# Mutations in a minibinder against an Immunity protein 35 domain

The target is the Immunity protein 35 domain-containing protein from Kitasatospora sp. Root187.

Target sequence: MAYYADLSRYSYLTDDEDRVIEVVDIPDGCIYFVPGSPRLNVGWLGDSCRPGPVDAALVAALREIAAHQRVNVTRGYHHCEIGACPDLLSLENFYTGTEETRGDREIRVPGEHGVVFAAPALVAHYVEAHGYQPPAAFAAATKAFAAQGGHIGEPSWVPPDADRDY

Starting binder: MLKYKGYEIEVKIIEARGDDILELRFIRGKRSYPTYFILDDEFPPEEIKKKDEEELLKFLKKYFLRGV

A model of the two together, with the target as the first chain:
């Protein structure tokens, strides 16, 4: 279960040659590539965060993006380790599909100046359940990206040399 | 006891709802975090049970611990 400081450079998912990779699921297969620009981490929390007011619009935008983006889907899970979490994984809720507690994928949110933020899908849970306060630039970019529908379909930052596996 | 990224890992194979399920329980301090995987024909339970600790960790790293 990976922890990274907010706005640090993404280094989590790599290929067999230790290159940072990005894998985007699509209906008929996947697209994978080495990212053309660094990804900045947001929401890769450990066992705590400093709670603040919950921004319901941000939660809604994060969930909207996570419903349409399947980035770096893995068999392993990134669990919420913040204490008193109501959404502990059990065998029963594993079968019922409580997906926000699983942390098995990521989202990407483009920001200004060619920045792309990388967050676990679990980030919406951190904001709603634990009052996580993400960087203001990420929060603003997330709301704008969702409102414009930029999260739907193939991401605009997929390079022309990306591998496509159907 | 398997160790991975600051966790101890307990490994069990359980049966539920007609499935063979691999349970990996990640333990750190007083807390534990279970993870479940339905085993299909690619991962026969008997082959997993036969593995010694070194073989099991190598197998888990390859197939199940990516994303942890």
């Amino acid at each position: 279960m990976a922890y990274y400081a907010d706005l640090s450079r993404y280094s989590y998912l790599t290929d067999d040659e230790d290159r940072v990779i990005e894998v985007v699921d699509i209906p008929d297969g996947c697209i994978y590539f080495v990212p053309g620009s660094p990804r900045l981490n947001v929401g890769w929390l450990g066992d705590s965060c400093r709670p603040g007011p919950v921004d319901a619009a941000l939660v809604a935008a994060l969930r909207e993006i996570a419903a349409h983006q399947r980035v770096n889907v893995t068999r392993g899970y990134h669990h919420c380790e913040i204490g008193a979490c109501p959404d502990l994984l059990s065998l029963e809720n594993f079968y019922t599909g409580t997906e926000e507690t699983r942390g098995d994928r990521e989202i990407r949110v483009p920001g200004e100046h060619g920045v792309v933020f990388a967050a676990p899908a679990l980030v919406a849970h951190y904001v709603e359940a634990h009052g996580y306060q993400p960087p203001a630039a990420f929060a603003a970019a997330t709301k704008a990206f969702a409102a414009q529908g930029g999260h739907i379909g193939e991401p605009s930052w997929v390079p022309p040399d990306a591998d496509r596996d159907y | 006891m398997l160790k991975y990224k600051g966790y101890e890992i307990e490994v069990k194979i359980i049966e539920a709802r007609g499935d063979d399920i691999l349970e990996l329980r990640f333990i750190r301090g007083k807390r534990s975090y279970p993870t479940y995987f339905i085993l299909d024909d690619e991962f026969p339970p008997e082959e997993i049970k036969k593995k010694d600790e070194e073989e099991l960790l190598k197998f888990l790293k390859k197939y199940f611990l990516r994303g942890v």

All structures and binding effects described here are computed, and none has been measured.

## Strand 3 and the turn between strands 1 and 2

Round 1 makes K5R, D19G and F37Y in the binder, for a large predicted loss against the reference, the best design so far. The variant has no reliable pose. In the reference, binder Lys5 grazes target Tyr12, Asp19 hydrogen-bonds to target Tyr95, and Phe37 rests against target Arg75. Glycine cannot supply that side-chain bond, but the three effects cannot be separated.

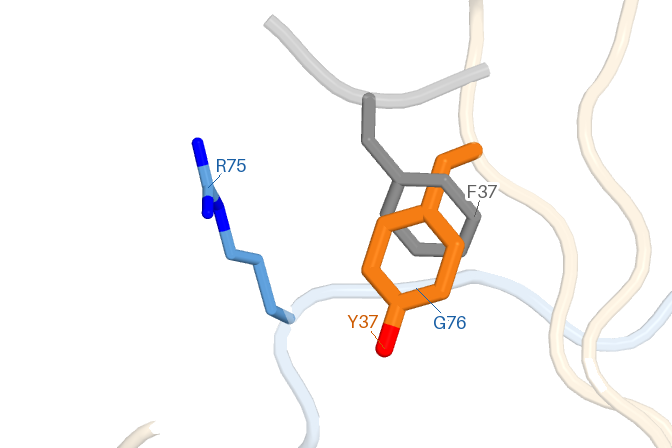
F37Y beside target Arg75 and Gly76, with the old side chain gray, the new one orange and target residues blue, as in all close-ups. Only one of the repeated predictions is pictured each time, with dashes for its possible hydrogen bonds; the discussion ignores those that don't recur across predictions.

In round 2, R17V comes out behind in the prediction. Binder Arg17 lies against target Tyr95, and a short, branched valine may cover that ring less well. The variant's placement is too uncertain to confirm this.

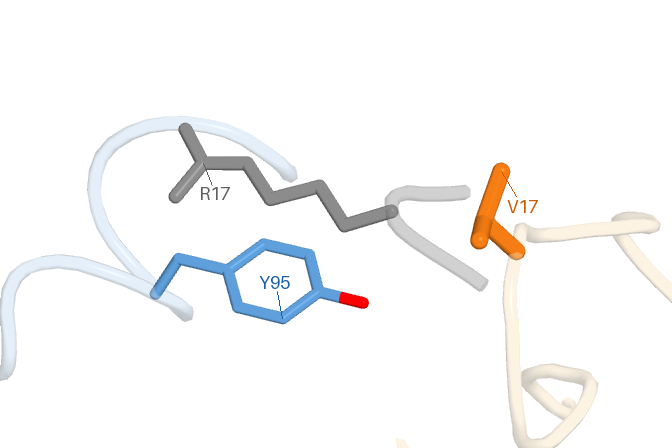
R17V near target Tyr95, with the variant laid onto the earlier design's pose.

Round 3 combines R17F, R28N, Y36W and I38V and is inferior by the score, again without a dependable pose. Neutral asparagine cannot keep the salt bridge from binder Arg28 to target Glu81. The other mutations alter side chains that meet target Tyr95, Phe94 and the Leu89 to Leu91 stretch, so any could contribute. The starting binder remains the reference.

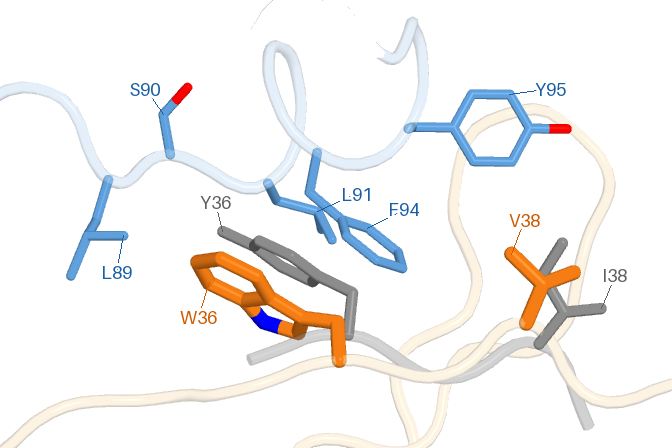
Y36W and I38V with target Leu89, Ser90, Leu91, Phe94 and Tyr95.

## The C-terminal tail and the face toward the target helix

Round 4 introduces F26L, Y33W, I38L and G67Y, giving a large predicted gain. Binder Gly67 offered only a backbone hydrogen bond to target Tyr12. Tyr67 keeps it and adds a ring that fits against target Met1, Thr74, Gly76 and Tyr77. Binder Trp33 retains the packing on target His79 and Glu81 and adds a hydrogen bond to the Cys80 backbone.

The two leucines make lighter contact than their predecessors: binder Leu26 brushes target His79 in place of packing on Met1, and Leu38 only skims target Phe94. Binder Tyr7 also gains hydrogen bonds to target His79 and the Met1 backbone. The new aromatic contacts are a plausible source of the gain, though no mutation is isolated. All four pass into the new reference.

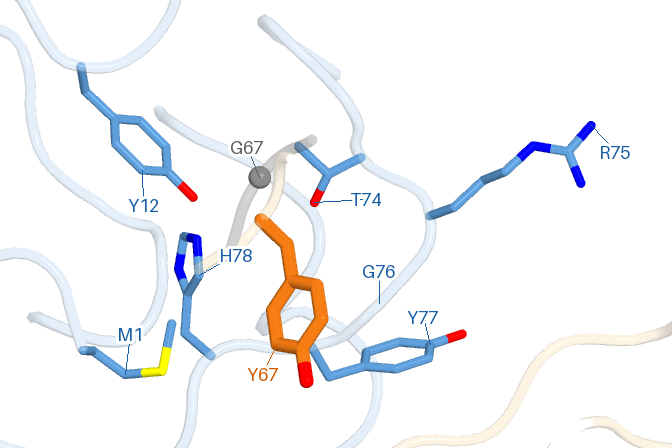
G67Y among target Met1, Tyr12 and Thr74 through His78.

With A16Y, round 5 comes out ahead in the prediction. Binder Ala16, at the end of strand 1, touched target Tyr95 and bonded to it through the backbone. Tyr16 instead spans Leu91 and Tyr95 and hydrogen-bonds to Glu92 on the target helix. Nearby, binder Arg17 gains a salt bridge to Glu92 and Ile21 reaches Leu91. A ring with a polar tip appears to suit this mixed hydrophobic and acidic surface, and A16Y is carried forward.

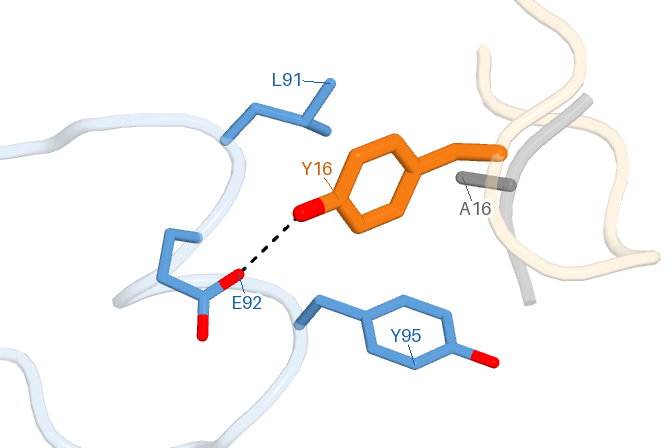
A16Y against target Leu91, Glu92 and Tyr95.

Round 6, with Y36W, L38P and V68F, is far inferior by the score and yields no trustworthy pose. Binder Tyr36 had fitted against target Leu89, Ser90, Leu91 and Phe94, whereas Leu38 and Val68 touched the target only lightly. Tryptophan may crowd the Tyr36 site, and proline, lacking a backbone NH, may disrupt strand 3.

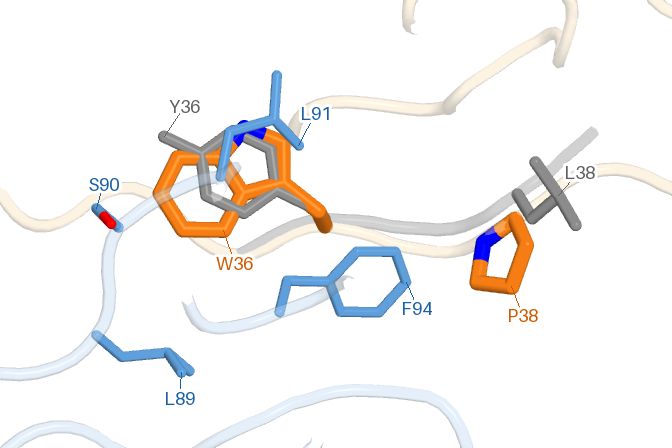
Y36W and L38P near target Leu89, Ser90, Leu91 and Phe94.

Y16F, D19G and V68T bring a large predicted loss in round 7. The binder adopts a different pose, in which Phe16 lies on target Leu91 and Glu92 without the hydroxyl needed for the earlier hydrogen bond. Neither Gly19 nor Thr68 holds a steady contact. Positions 16 and 19 both let go of target Tyr95, which may loosen this end of the interface.

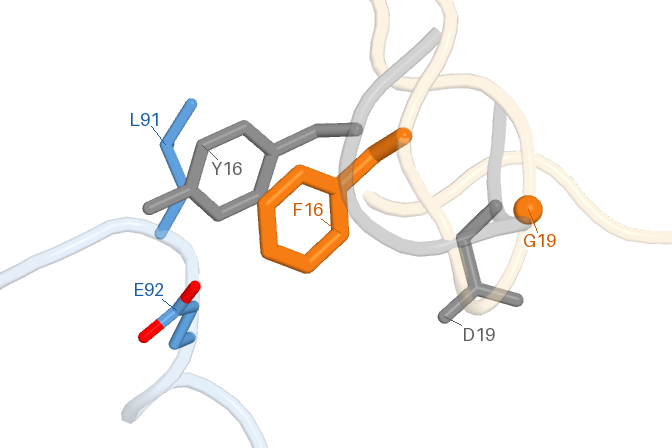
Y16F and D19G with target Leu91 and Glu92, the old binder laid onto the new pose.

## The Tyr7 loop, strand 3 and helix 2

Round 8 tries Y7H, Y16F and D19F and falls far behind in the prediction. Binder His7 still bonds to target Glu81 and touches Met1, but lacks Tyr7's hydrogen bonds to His79 and the Met1 backbone. Phe16 and Phe19 keep their packing on the target helix while giving up hydrogen bonds to Glu92 and Tyr95, respectively. This suggests that packing alone does not replace these polar contacts.

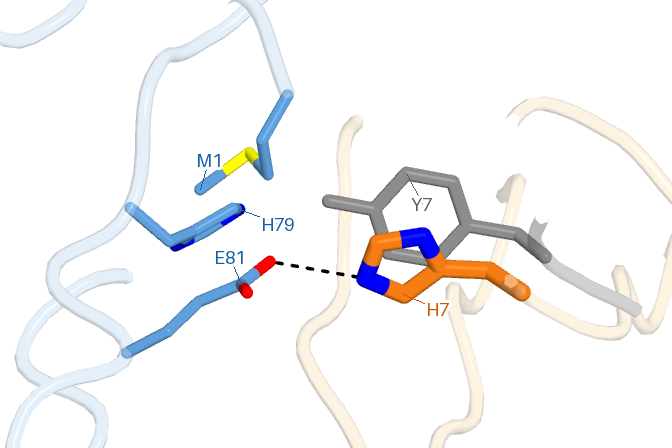
Y7H beside target Met1, His79 and Glu81.

In round 9, Y16L, P34Y and Y36F produce a large predicted loss. Binder Leu16 still covers target Leu91 and Tyr95, exchanging the Glu92 bond for a backbone bond to Tyr95. Phe36 keeps the packing partners of Tyr36, and Tyr34 gains a backbone bond to target Asp87. Binder Thr35, however, loses its bond to the target Tyr77 backbone. Replacing Pro34 might alter strand 3, but the contacts do not single out a cause.

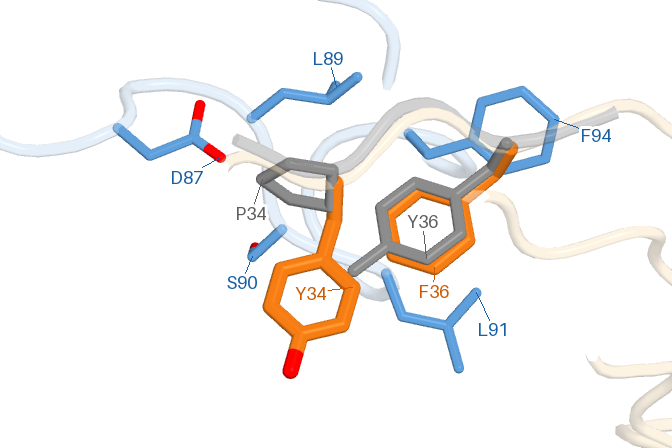
Y36F and P34Y with target Asp87, Leu89, Ser90, Leu91 and Phe94.

Round 10 makes F59Y, and the prediction is essentially unchanged. Neither ring at this position in binder helix 2 makes steady contact with the target, so the added hydroxyl seems tolerated. Binder Phe43 settles against target Arg75 without evident benefit, and the reference keeps Phe59.

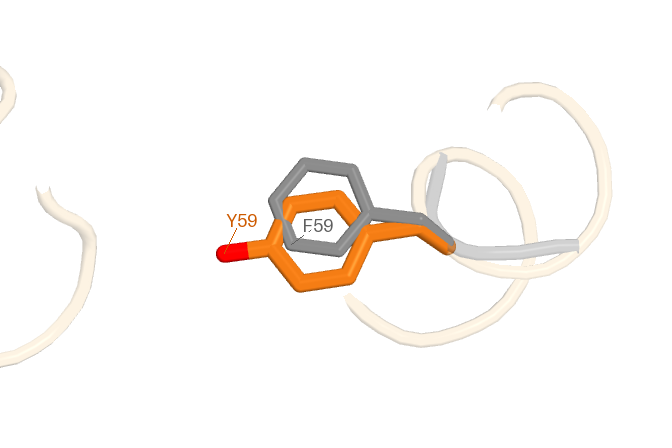
F59Y, with no target residue near enough to be drawn.

The round 11 variant, carrying Y7N, D19L and Y63D, is far inferior by the score. Binder Asn7 has no lasting target contact, whereas Tyr7 linked target Met1, His79 and Glu81, probably thanks to its longer reach. Leu19 touches target Tyr95 without hydrogen-bonding to it. Asp63, like the tyrosine it replaces, only grazes target Arg75, so its complementary charge brings no salt bridge.

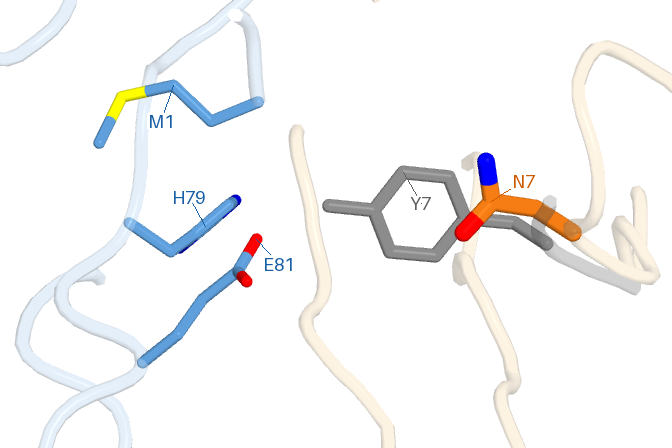
Y7N near target Met1, His79 and Glu81.

R17N, P34R, T35F and F43P put round 12 far behind in the prediction. No pose is convincing, leaving the new contacts unknown. Asparagine cannot form binder Arg17's salt bridge to target Glu92, and a bulky phenylalanine may not fit where binder Thr35 bonds to the target Tyr77 backbone. Removing one proline and adding another could also strain the binder's fold.

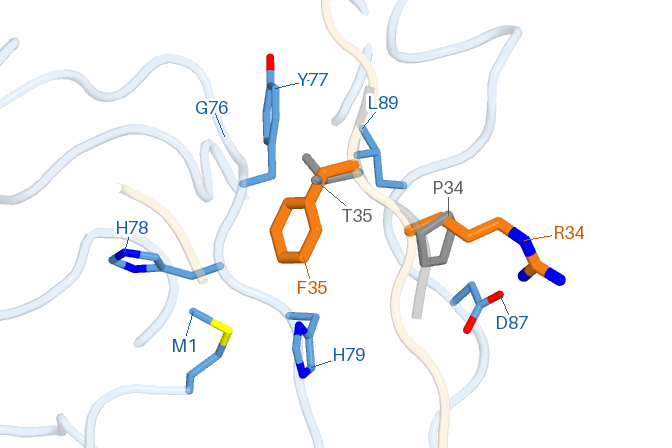
T35F and P34R near target Met1, Gly76 through His79, Asp87 and Leu89, with the variant laid onto the earlier design's pose.

Round 13 combines I21V, T35V, F43Y and F64A, for a large predicted loss. Binder Ile21 bridged target Leu91, Phe94 and Tyr95, but the shorter valine reaches only Phe94. Val35 touches target Gly76 and His78 and loses the bond to Tyr77. Tyr43 leans on target Arg75, while Ala64 leaves it and makes a backbone bond to His78. The pose shifts and binder Tyr7 loses its bonds to target Met1 and Glu81, suggesting that the smaller side chains no longer hold the binder in register.

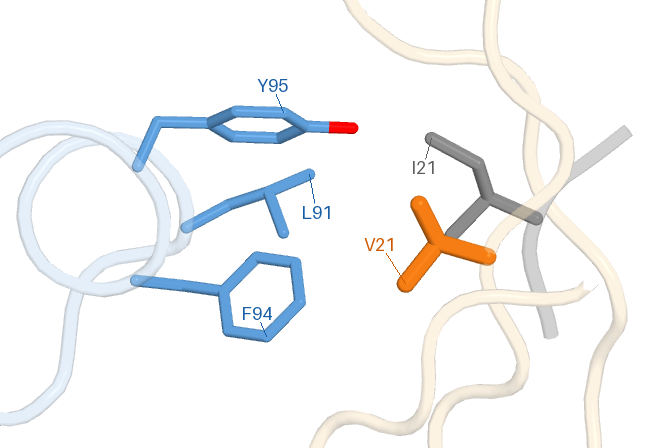
I21V facing target Leu91, Phe94 and Tyr95.

In round 14, Y7T, L26I and Y36L are far inferior by the score. The pose moves here too, bringing binder Thr7 and Ile26 toward target Leu13 and away from His79. Leu36 touches target His79 and Phe94 and pairs its backbone with Tyr77, but leaves Leu89 to Leu91. The salt bridge from binder Arg28 to target Glu81 also breaks. The two tyrosines may anchor the original orientation in a way that smaller residues cannot.

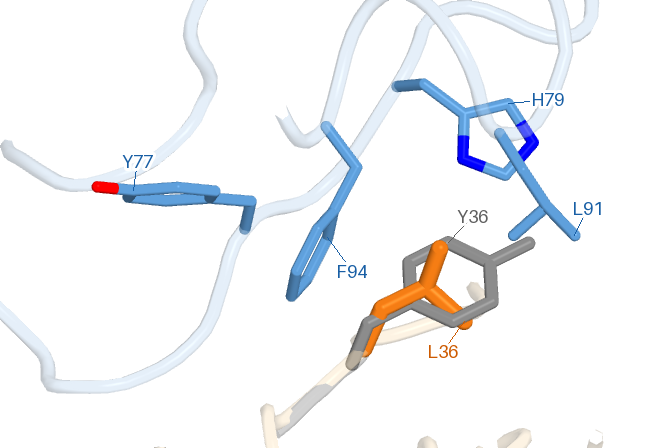
Y36L with target Tyr77, His79, Leu91 and Phe94, the old binder laid onto the new pose.

## Around target Tyr95 and Arg75, and the binder helices

Round 15 makes D19L alone and comes out behind in the prediction. Leucine resembles aspartate in shape and still lies against target Tyr95, but cannot accept a hydrogen bond. Binder Ile21 also loses touch with that ring. The polar contact therefore seems to matter, consistent with the losses in variants carrying glycine or phenylalanine here. The larger loss in round 11 probably owes something to Y7N or Y63D.

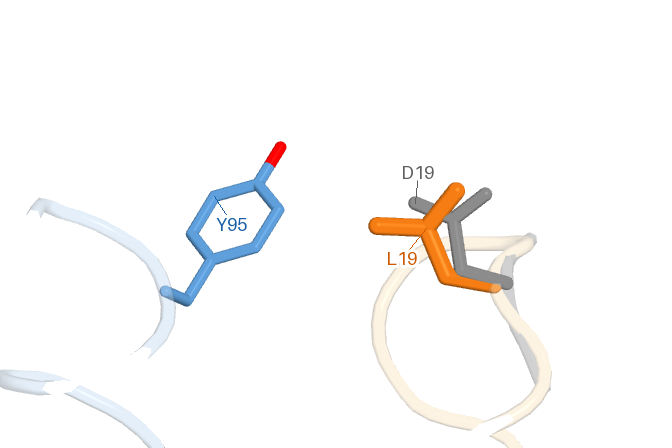
D19L beside target Tyr95.

K49E gives a large predicted loss in round 16. Neither lysine nor glutamate at this position in binder helix 1 makes steady contact with the target, so the contacts do not explain the result. The charge reversal might disturb a helix already rich in acidic residues.

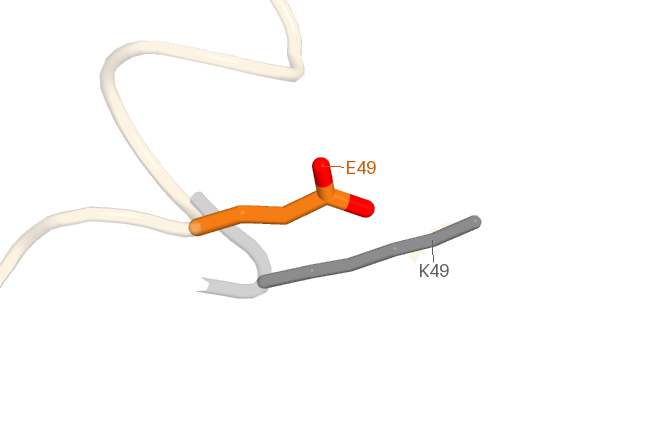
K49E, with no target residue close enough to appear.

With F37M, round 17 lands far behind in the prediction. Binder Phe37 covers target Arg75 and Gly76, while methionine keeps only Arg75. Binder Pro34 and Thr35 now bond to target His79, but Thr35 releases the Tyr77 backbone, and binder Tyr7 and Leu26 stop packing on His79. A flat, rigid ring may seat strand 3 on this target loop better than a flexible chain does.

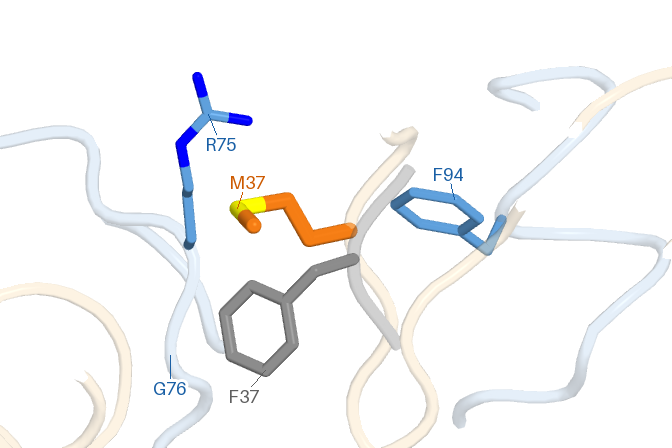
F37M with target Arg75, Gly76 and Phe94.

Round 18 introduces R17W, S32G and F59Y and is superior by the score. Binder Trp17 keeps the packing on target Tyr95, although both the Arg17 salt bridge and the Tyr16 hydrogen bond to target Glu92 disappear. Gly32, like serine, only brushes target Asp87, and Tyr59 has no steady target contact. Binder Leu38 gains a backbone bond to target Arg75, and Phe43 packs on that residue.

Because F59Y alone changes little, R17W or S32G is the likelier source of the gain, but neither is isolated. A broad indole may cover target Tyr95 well, although the phenylalanine in round 3 belongs to a losing combination. All three mutations are kept.

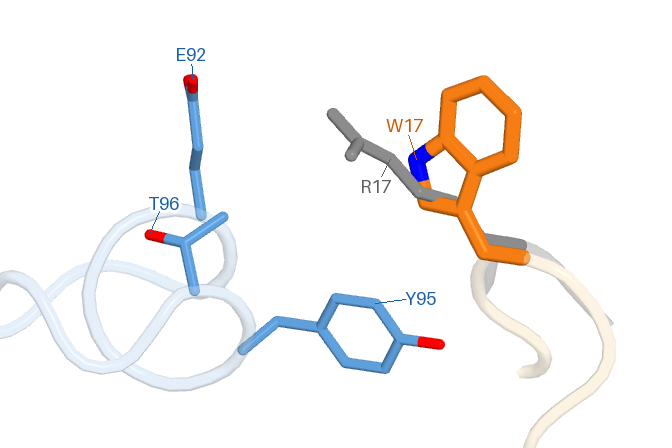
R17W near target Glu92, Tyr95 and Thr96.

## The interface as a whole

The round 18 design is the best overall, far ahead of the start in the prediction and with a confidently modelled interface. It carries A16Y, R17W, F26L, S32G, Y33W, I38L, F59Y and G67Y.

Final binder: MLKYKGYEIEVKIIEYWGDDILELRLIRGKRGWPTYFLLDDEFPPEEIKKKDEEELLKYLKKYFLRYV

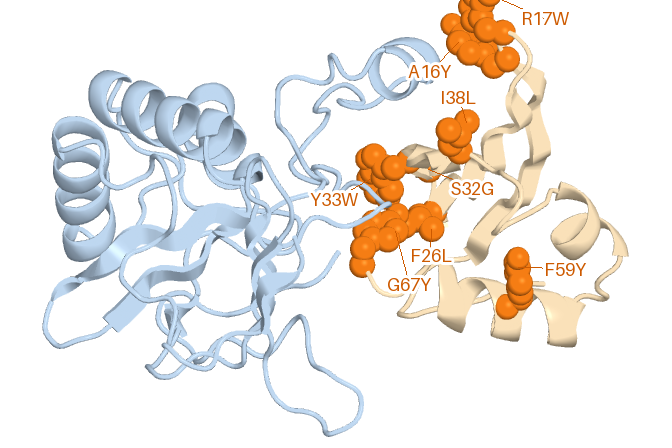
The whole final complex, with the target pale blue, the binder pale orange and side chains that differ from the start as orange spheres.

On the target helix bearing Leu91, Phe94 and Tyr95, the predictions favor broad hydrophobic coverage from binder Tyr16, Trp17, Ile21 and Tyr36, with Asp19 supplying a hydrogen bond to Tyr95. Contact with target Glu92 appears dispensable. Around target His79 and Glu81, they favor rings that also hydrogen-bond, binder Tyr7 and Trp33, alongside the positive charge of Arg28. Along target Thr74 to His78, they favor the rings of binder Phe37, Phe64 and Tyr67, and a small polar Thr35.

Support is most direct for Tyr16, Asp19 and Phe37, each compared through a single mutation, while the other preferences rest on combinations and contacts. The predictions disfavor valine at binder position 17, a nonpolar residue at 19, methionine at 37 and glutamate at 49. Less certainly, they argue against shrinking positions 7, 21, 36 or 64, placing tryptophan at 36, or adding proline to strand 3.